The target is a 3-hydroxyacyl-ACP dehydratase, an enzyme of fatty acid synthesis, from a Cyclobacteriaceae bacterium. The site spans short helices, their neighboring loops and a strand with exposed backbone. A 90-residue minibinder lays its long fourth helix across this surface, followed by a loop, a short fifth helix and a tail.

Target sequence: MTRMLINDFFSVQEKHSDSNRIEAALILNPEHAIFTGHFPQKPVVPGVCMVQIVREMIEADRQIKLQLVLADSIKFLNVIDPNETTSINLSVQISVDEVFQYKVAATIFSGEVIYFKLSGIFSIVNG

Starting binder: NLQELSQIIVDFRLSIDYKKAKDNPKKIIKELKKVFKKVRKEMKDYPEEIKEAFDYLFELLVEVMSVLLKQGSKAIDREDIPFLFAMPNQ

Computed backbone of the complex, before any changes:
Amino acid sequence: MTRMLINDFFSVQEKHSDSNRIEAALILNPEHAIFTGHFPQKPVVPGVCMVQIVREMIEADRQIKLQLVLADSIKFLNVIDPNETTSINLSVQISVDEVFQYKVAATIFSGEVIYFKLSGIFSIVNG
Amino acid sequence: NLQELSQIIVDFRLSIDYKKAKDNPKKIIKELKKVFKKVRKEMKDYPEEIKEAFDYLFELLVEVMSVLLKQGSKAIDREDIPFLFAMPNQ
């Protein structure tokens, strides 16, 4: 079974969602082994973890499994140091087409600071 | 050490020919896997927890890079690719 970040690398403090949107407040775990390995003197949230956070939040909300199939845009606007910024916010806009592809636009931010933006397509993984 | 890994990934990013990546994305992924195997061998004395986290991050990186390379992607700026594996520009 693939390791998951939810409830390990981060936890969900609050979540509000409907058919086309997820809004959440998340708490990072600065003691996670990922941070010890990246980098003991100055921990940084890896970009792939931000992609995975978006994926896992959608998977949990919709009780499905997803895989990334296309990225229209991936932007890293500001670095997240989990010791400086432990609480972050996620906004996901979701549109599902007639072949069940999940078109996703996601932003990770805190207040007016935007850390990460993703625009892309996920597909359902049967298994 | 992880600082050395960060520099190896930065050097790898600089060596990627994105024009040729669209023609042969599997080759670029194979090269990335070779680099990570070398680094992974250098981590043999690290705590198991750290090595497992590294393996998982690499799995995530391969997944994202495979998508970007197959589509011939302009979705991410070349200078931002190190941030996928947490290499800060600062």

All structures here, and all verdicts on whether binding rises, falls or holds, come from computation rather than experiment. Each trial modifies the reference, meaning the best design so far. Replacements are always in the binder.

What happens with K to E at position 26 and L to T at position 57?

Result: The pair is expected to help and becomes the reference. In the long helix, L57 packs against target I34, H38 and P46. Threonine gives up P46 but adds a hydrogen bond to H38, so a small hydroxyl side chain plausibly suits this partly polar spot. Position 26 has no lasting target contact either way, though its contribution cannot be separated.

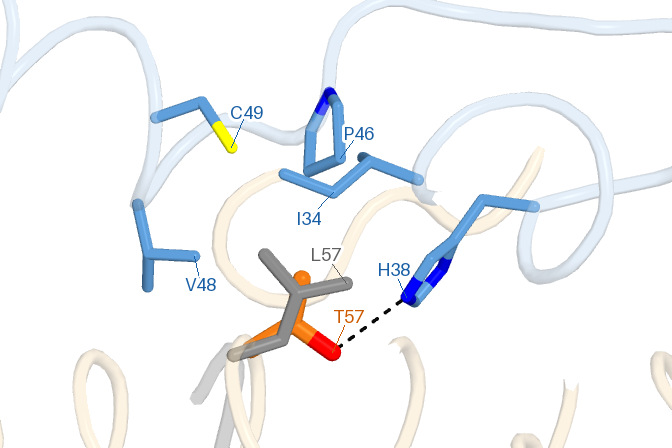
L to T at position 57 near target I34, H38 and P46, with the old side chain gray, the new one orange and target residues blue. Each close-up shows one of several predicted models, with close polar atoms joined by dashes; only those that persist from model to model count as bonds in the text.

How does the binder take L to F at position 60 with D to N at position 77?

Result: Predicted binding is about the same, and the reference stays. The ring at 60 keeps target V48 and Q52, trading C49 for R3 and L5, while binder Y56 loses its hydrogen bond to R3. In the loop, neutral N77 gives up the salt bridge to target K75. Gains and losses may cancel.

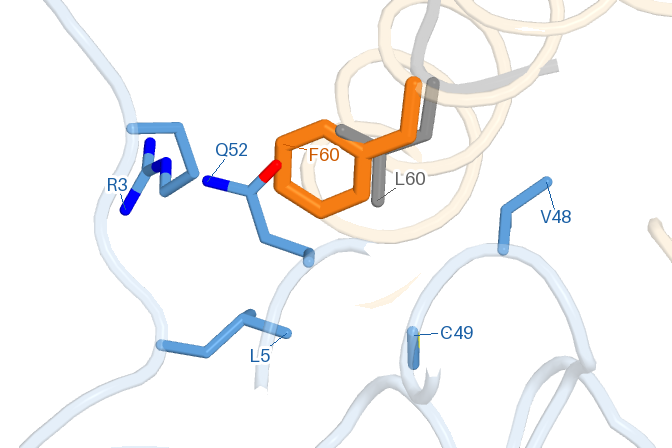
L to F at position 60, with target R3, L5, V48, C49 and Q52.

What about L to V at position 69 and F to K at position 83?

Result: These replacements are expected to help, and both are carried forward. In the short helix, K83 preserves phenylalanine's backbone hydrogen bond to target G47 and its packing on F76, then adds a hydrogen bond to the F76 backbone. Lysine's carbon chain can pack while its tip donates a bond, a likely advantage here. Neither residue at 69 holds a target contact.

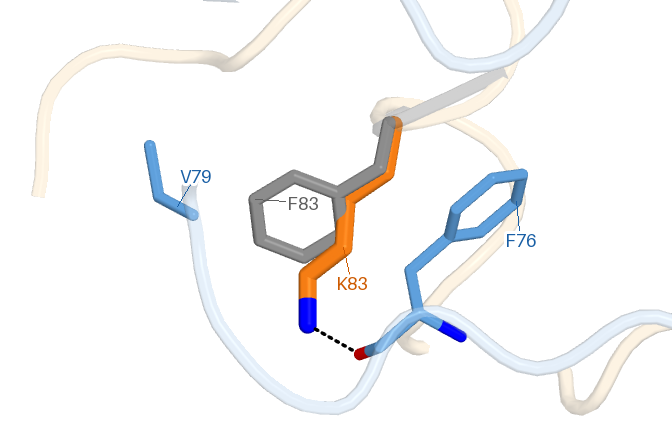
F to K at position 83, beside target F76 and V79.

Next come I to L at position 50, L to I at position 61 and L to V at position 84. How do they fare?

Result: They are expected to hurt badly and are dropped. L50 adds target A33 and I61 still touches V48, but V84 loses the backbone hydrogen bonds to target G47 and V48. A shorter side chain, branched close to the backbone, may seat the short helix poorly, although the other replacements could share the blame.

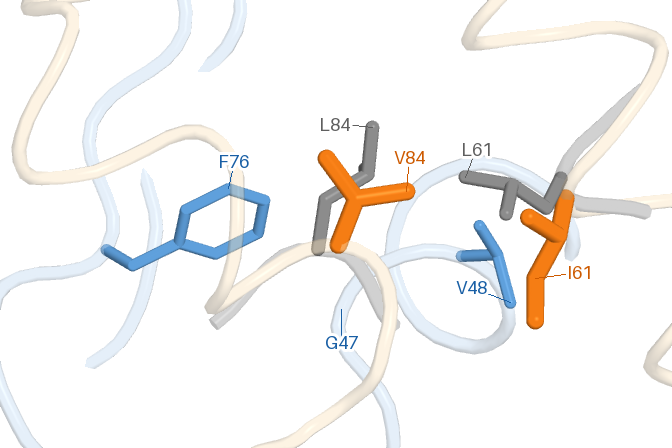
L to V at position 84 and L to I at position 61, with target G47, V48 and F76.

What follows from D to G at position 23, E to K at position 42 and I to T at position 50?

Result: This set is expected to hurt, so it is left behind. I50 packs on target T36, whereas T50 here only grazes A33, T36 and G37. Binder K83 also loses its bond to the target F76 backbone. Positions 23 and 42 make no stable target contact, but glycine in a helix and a charge reversal could disturb the binder itself.

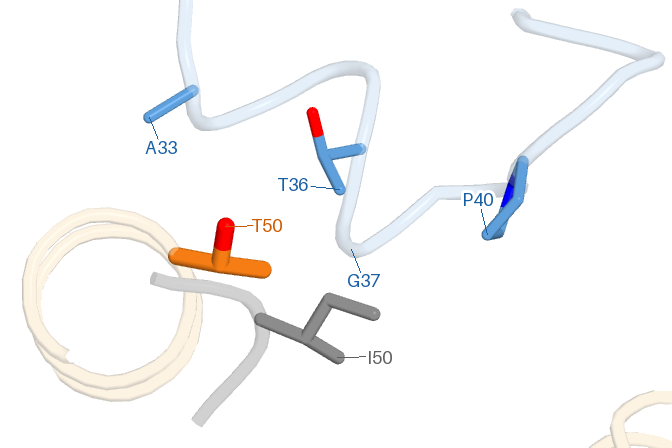
I to T at position 50, near target A33, T36 and G37.

How about L to N at position 60 and E to Y at position 63?

Result: Expected binding suffers greatly, and neither is kept. L60 covers target M1, V48, C49 and Q52, while the smaller, polar asparagine reaches only V48. Y63 exchanges a salt bridge with target R55 for packing on M1 and L68 and a bond to the L68 backbone. Those gains apparently cannot offset the losses.

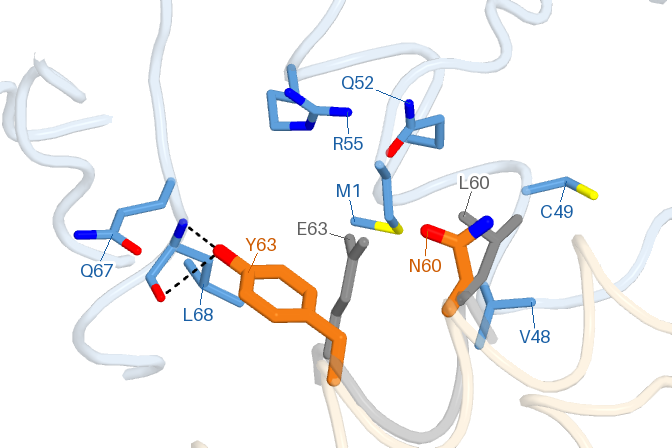
L to N at position 60 and E to Y at position 63, with target M1, V48, C49, Q52, R55 and L68.

What do Y to T at position 56 and E to V at position 59 do?

Result: Together they are expected to hurt, leaving the reference in place. Y56 reaches from the long helix to target M1, R3, L5 and I34 and hydrogen-bonds to the R3 backbone. Threonine seems too short for this job and merely brushes R3 and L5. Position 59 loses only a faint touch on target M1.

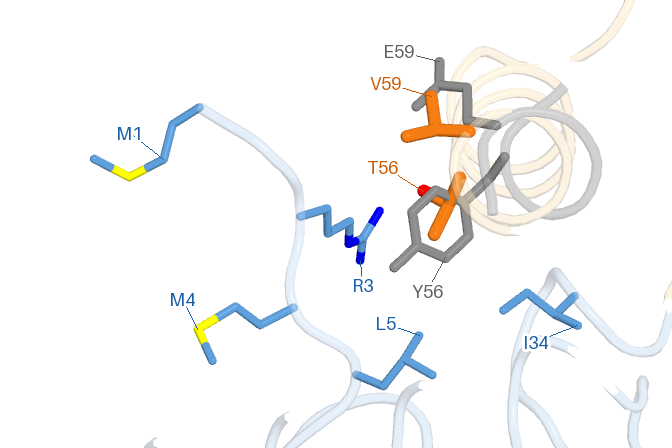
Y to T at position 56 and E to V at position 59, near target M1, R3, L5 and I34.

And E to T at position 59 with A to M at position 75?

Result: The combination is expected to hurt severely and is discarded. In the loop, A75 packs on target A71 and shares a backbone hydrogen bond with I74. Methionine loses both and rests on D72 instead. T59 has no lasting contact, but threonine is less suited to a helix than glutamate, so either replacement could be responsible.

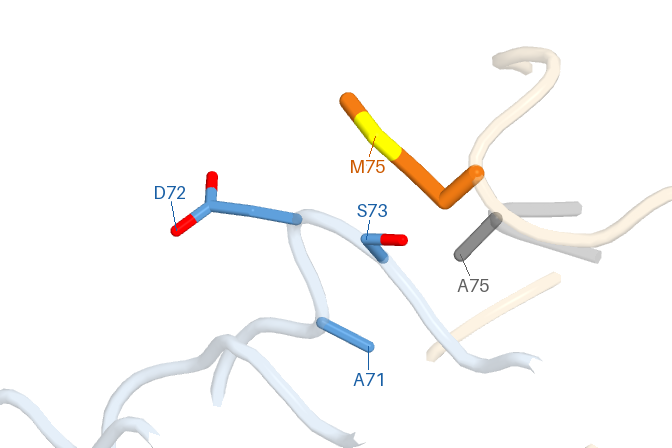
A to M at position 75, beside target A71, D72 and S73.

What comes of R to M at position 13, I to T at position 50 and S to K at position 66?

Result: The three are expected to help and form the new reference. This time T50 both packs on target T36 and hydrogen-bonds to it. Binder D80 gains a bond to the target F76 backbone, while E63 loses its salt bridge to R55. Positions 13 and 66 hold no target contacts. Since T50 also appeared in an unfavorable set, its value seems to depend on the accompanying replacements.

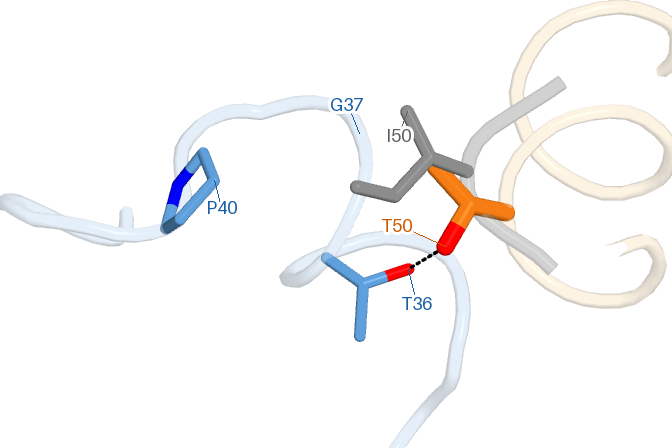
I to T at position 50, with target T36, G37 and P40.

Where do A to G at position 75 and M to F at position 87 leave the design?

Result: No real change in binding is expected, so the reference stands. G75 keeps the backbone bond to target I74 but sheds its packing on A71 and D72. In the tail, F87 leaves target F39 for the hydrophobic V44, P46, F76 and V79. Touching more residues brings no net gain in this pairing.

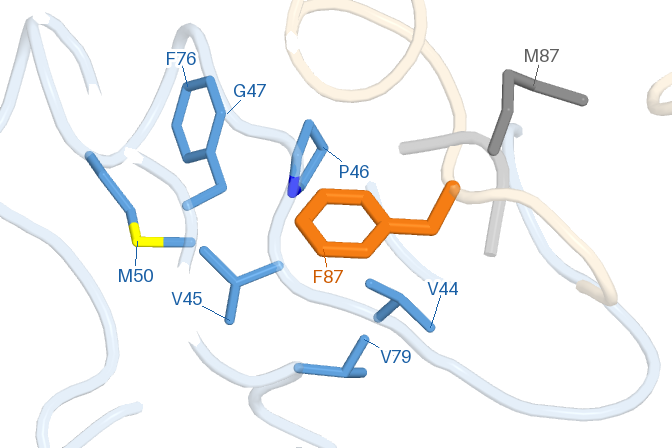
M to F at position 87, among target V44, P46, F76 and V79.

What about F to M at position 54 and P to A at position 88?

Result: The pair is expected to be neutral and is not adopted. Position 54 in the long helix lets go of target G37, and position 88 in the tail lets go of V44 and V79. These contacts appear dispensable.

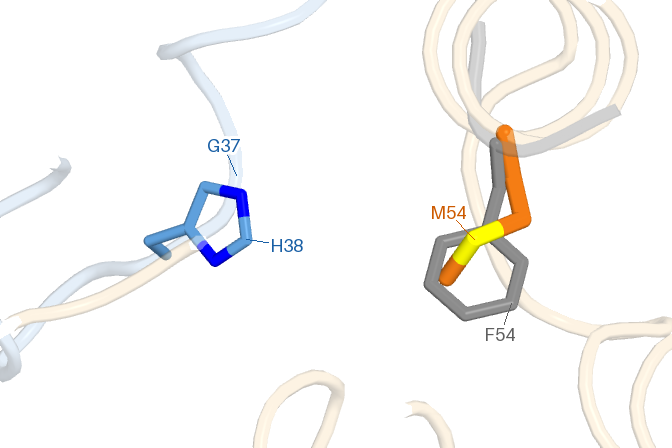
F to M at position 54, near target G37 and H38.

How do L to P at position 2 and E to A at position 52 play out?

Result: Predicted binding holds steady, as does the reference. At the start of the first helix, where proline is easily accommodated, P2 packs on target G37 and P40 just as leucine does. A52 adds only a glancing contact with target R3.

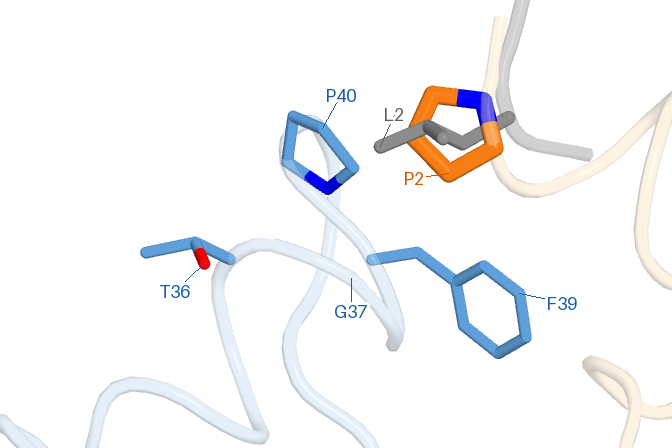
L to P at position 2, beside target G37 and P40.

What happens with L to F at position 61, Q to E at position 71 and F to G at position 85?

Result: This set is expected to hurt a great deal and is rejected. F61 still meets target V48, and E71 keeps the bond to the target A71 backbone while adding L70. G85 retains its backbone bond to target H38 but has no ring to pack there. Binder T50 also loses its bond to target T36. Lost packing at 85 and crowding at 61 are both plausible causes.

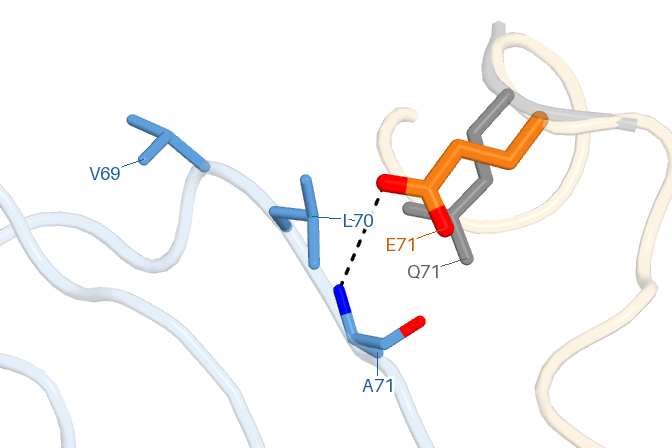
Q to E at position 71, with target V69, L70 and A71.

What is the effect of A to K at position 53 and L to I at position 61?

Result: A large drop in binding is expected, and the reference remains. Both long-helix positions keep their target partners, A33 and I34 for 53 and V48 for 61, so their contacts do not explain the drop. Binder L2, S6 and T50 each lose an interaction, hinting that bulkier lysine or differently branched isoleucine shifts the fit.

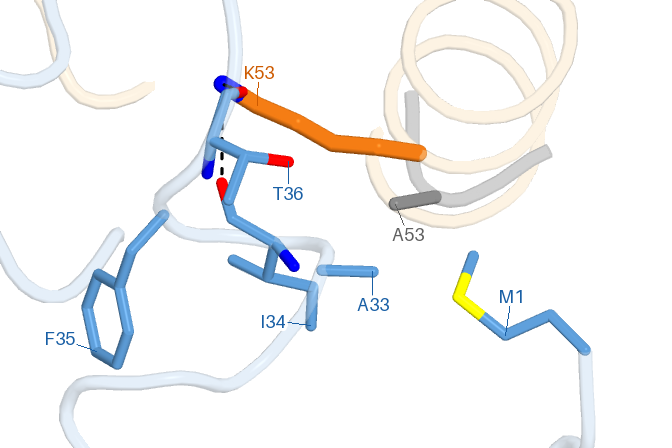
A to K at position 53, near target A33 and I34.

How does the design respond to L to F at position 61, A to G at position 86 and M to Y at position 87?

Result: These are expected to hurt, and none is retained. G86 loses alanine's firm packing on target V44 and P46, while Y87 keeps F39. F61 stays on target V48, but its binder neighbors L60 and V64 lose target C49 and V51. The larger ring may disturb this stretch of helix.

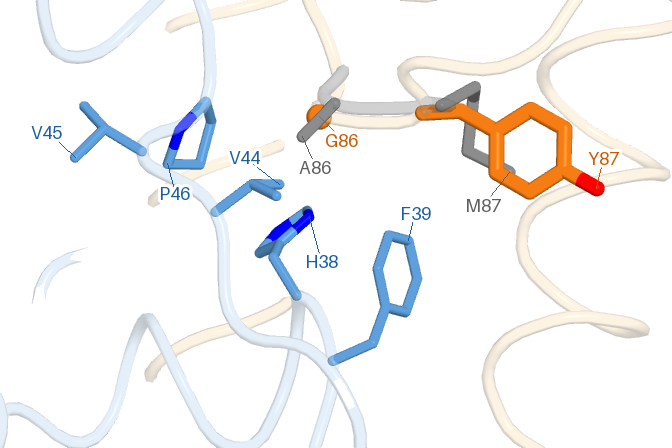
A to G at position 86 and M to Y at position 87, with target F39, V44 and P46.

What about L to Q at position 2, V to I at position 64 and A to K at position 75?

Result: Binding is expected to stay level, so the reference is unchanged. Q2 adds target F39 and a bond to the T36 backbone, and I64 adds V48. Binder K75 loses the backbone bond to target I74, as methionine did, while binder E79 and D80 gain salt bridges to the target's K75. Losing that backbone bond thus seems tolerable when other contacts compensate.

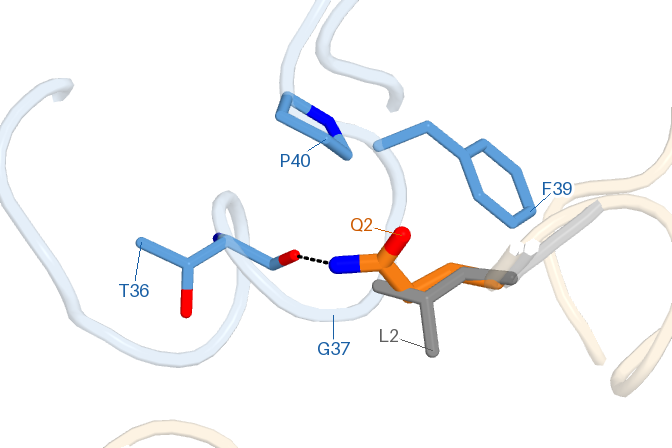
L to Q at position 2, with target T36, G37, F39 and P40.

What do E to H at position 52, L to M at position 68 and D to S at position 80 bring?

Result: They are expected to make little difference and are set aside. In the short helix, S80 loses aspartate's bond to the target F76 backbone and most of its packing there, though binder I76 picks up that ring. Positions 52 and 68 have at most faint target contacts. The D80 bond looks optional.

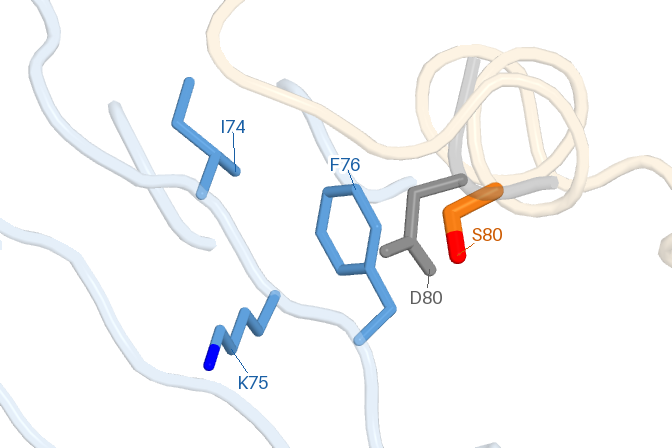
D to S at position 80, beside target I74, K75 and F76.

How do L to F at position 2, L to Q at position 60 and I to P at position 76 fare?

Result: The trio is expected to hurt and is not kept. F2 preserves leucine's contacts with target G37 and P40. Q60 gains a hydrogen bond to target Q52 but loses C49, echoing asparagine's reduced packing. P76 hardly reaches target I74, and binder A75 loses its backbone bond there, perhaps because proline reshapes the loop.

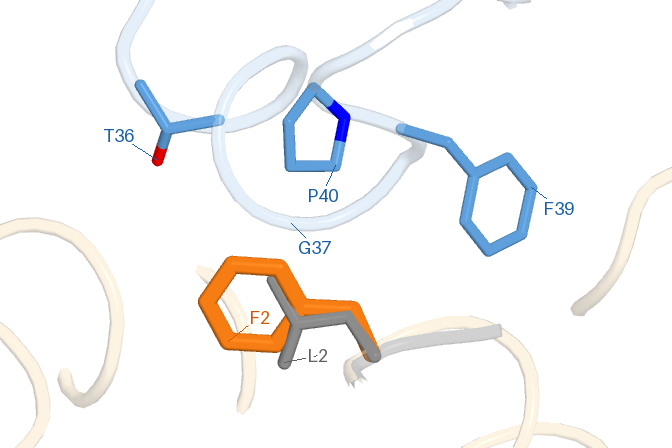
L to F at position 2, near target G37 and P40.

What follows from Y to V at position 56, L to R at position 84 and F to Y at position 85?

Result: They are expected to hurt heavily, and the reference holds. V56 loses the bond to target R3 and nearly all its packing. R84 keeps target F76 but loses V48 packing and the backbone bonds to G47 and V48, while Y85 loses its grip on H38. With three sets of contacts disrupted together, no single replacement can be blamed.

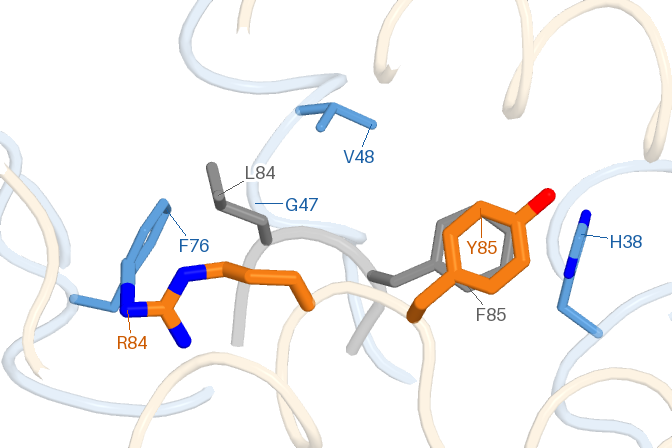
L to R at position 84 and F to Y at position 85, with target H38, G47, V48 and F76.

The best design is the one from the ninth trial, carrying M13, E26, T50, T57, K66, V69 and K83. It is predicted to bind far better than the start, with a confidently modelled interface.

Final binder: NLQELSQIIVDFMLSIDYKKAKDNPEKIIKELKKVFKKVRKEMKDYPEETKEAFDYTFELLVEVMKVLVKQGSKAIDREDIPKLFAMPNQ

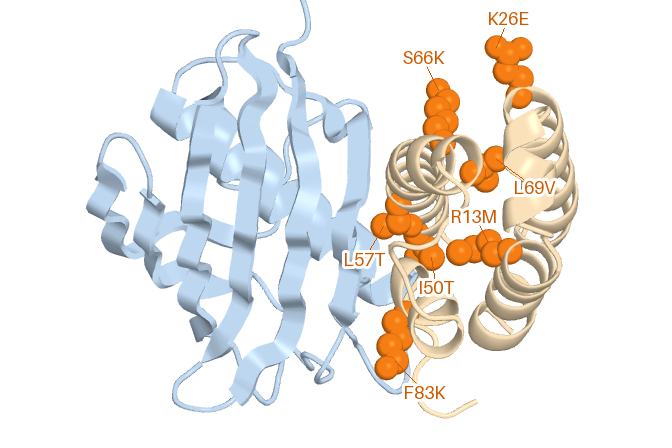
The whole final complex, with the target pale blue, the binder pale orange and side chains that differ from the start as orange spheres.

For this target, the predictions favor hydrophobic packing combined with well-placed hydrogen bonds, though no replacement was tested alone. Along the binder's long helix, they favor tyrosine at 56 to reach target R3 and L5, a sizable hydrophobic residue at 60 and leucine at 61 over V48, and alanine at 53 against A33 and I34. In and just after the short helix, binder L84 and F85 hold backbone bonds to target G47, V48 and H38, with A86 packing on V44 and P46.

Polar side chains appear welcome where they can both pack and bond: threonine at 57 for target H38, lysine at 83 for F76 and, less consistently, threonine at 50 for T36. Binder positions 2, 52, 54, 80 and 88 look more forgiving. The predictions argue against shrinking 56, making 60 polar, enlarging 53, stripping the side chain from 85 or 86, and replacing leucine at 61 or 84, even with a close hydrophobic relative.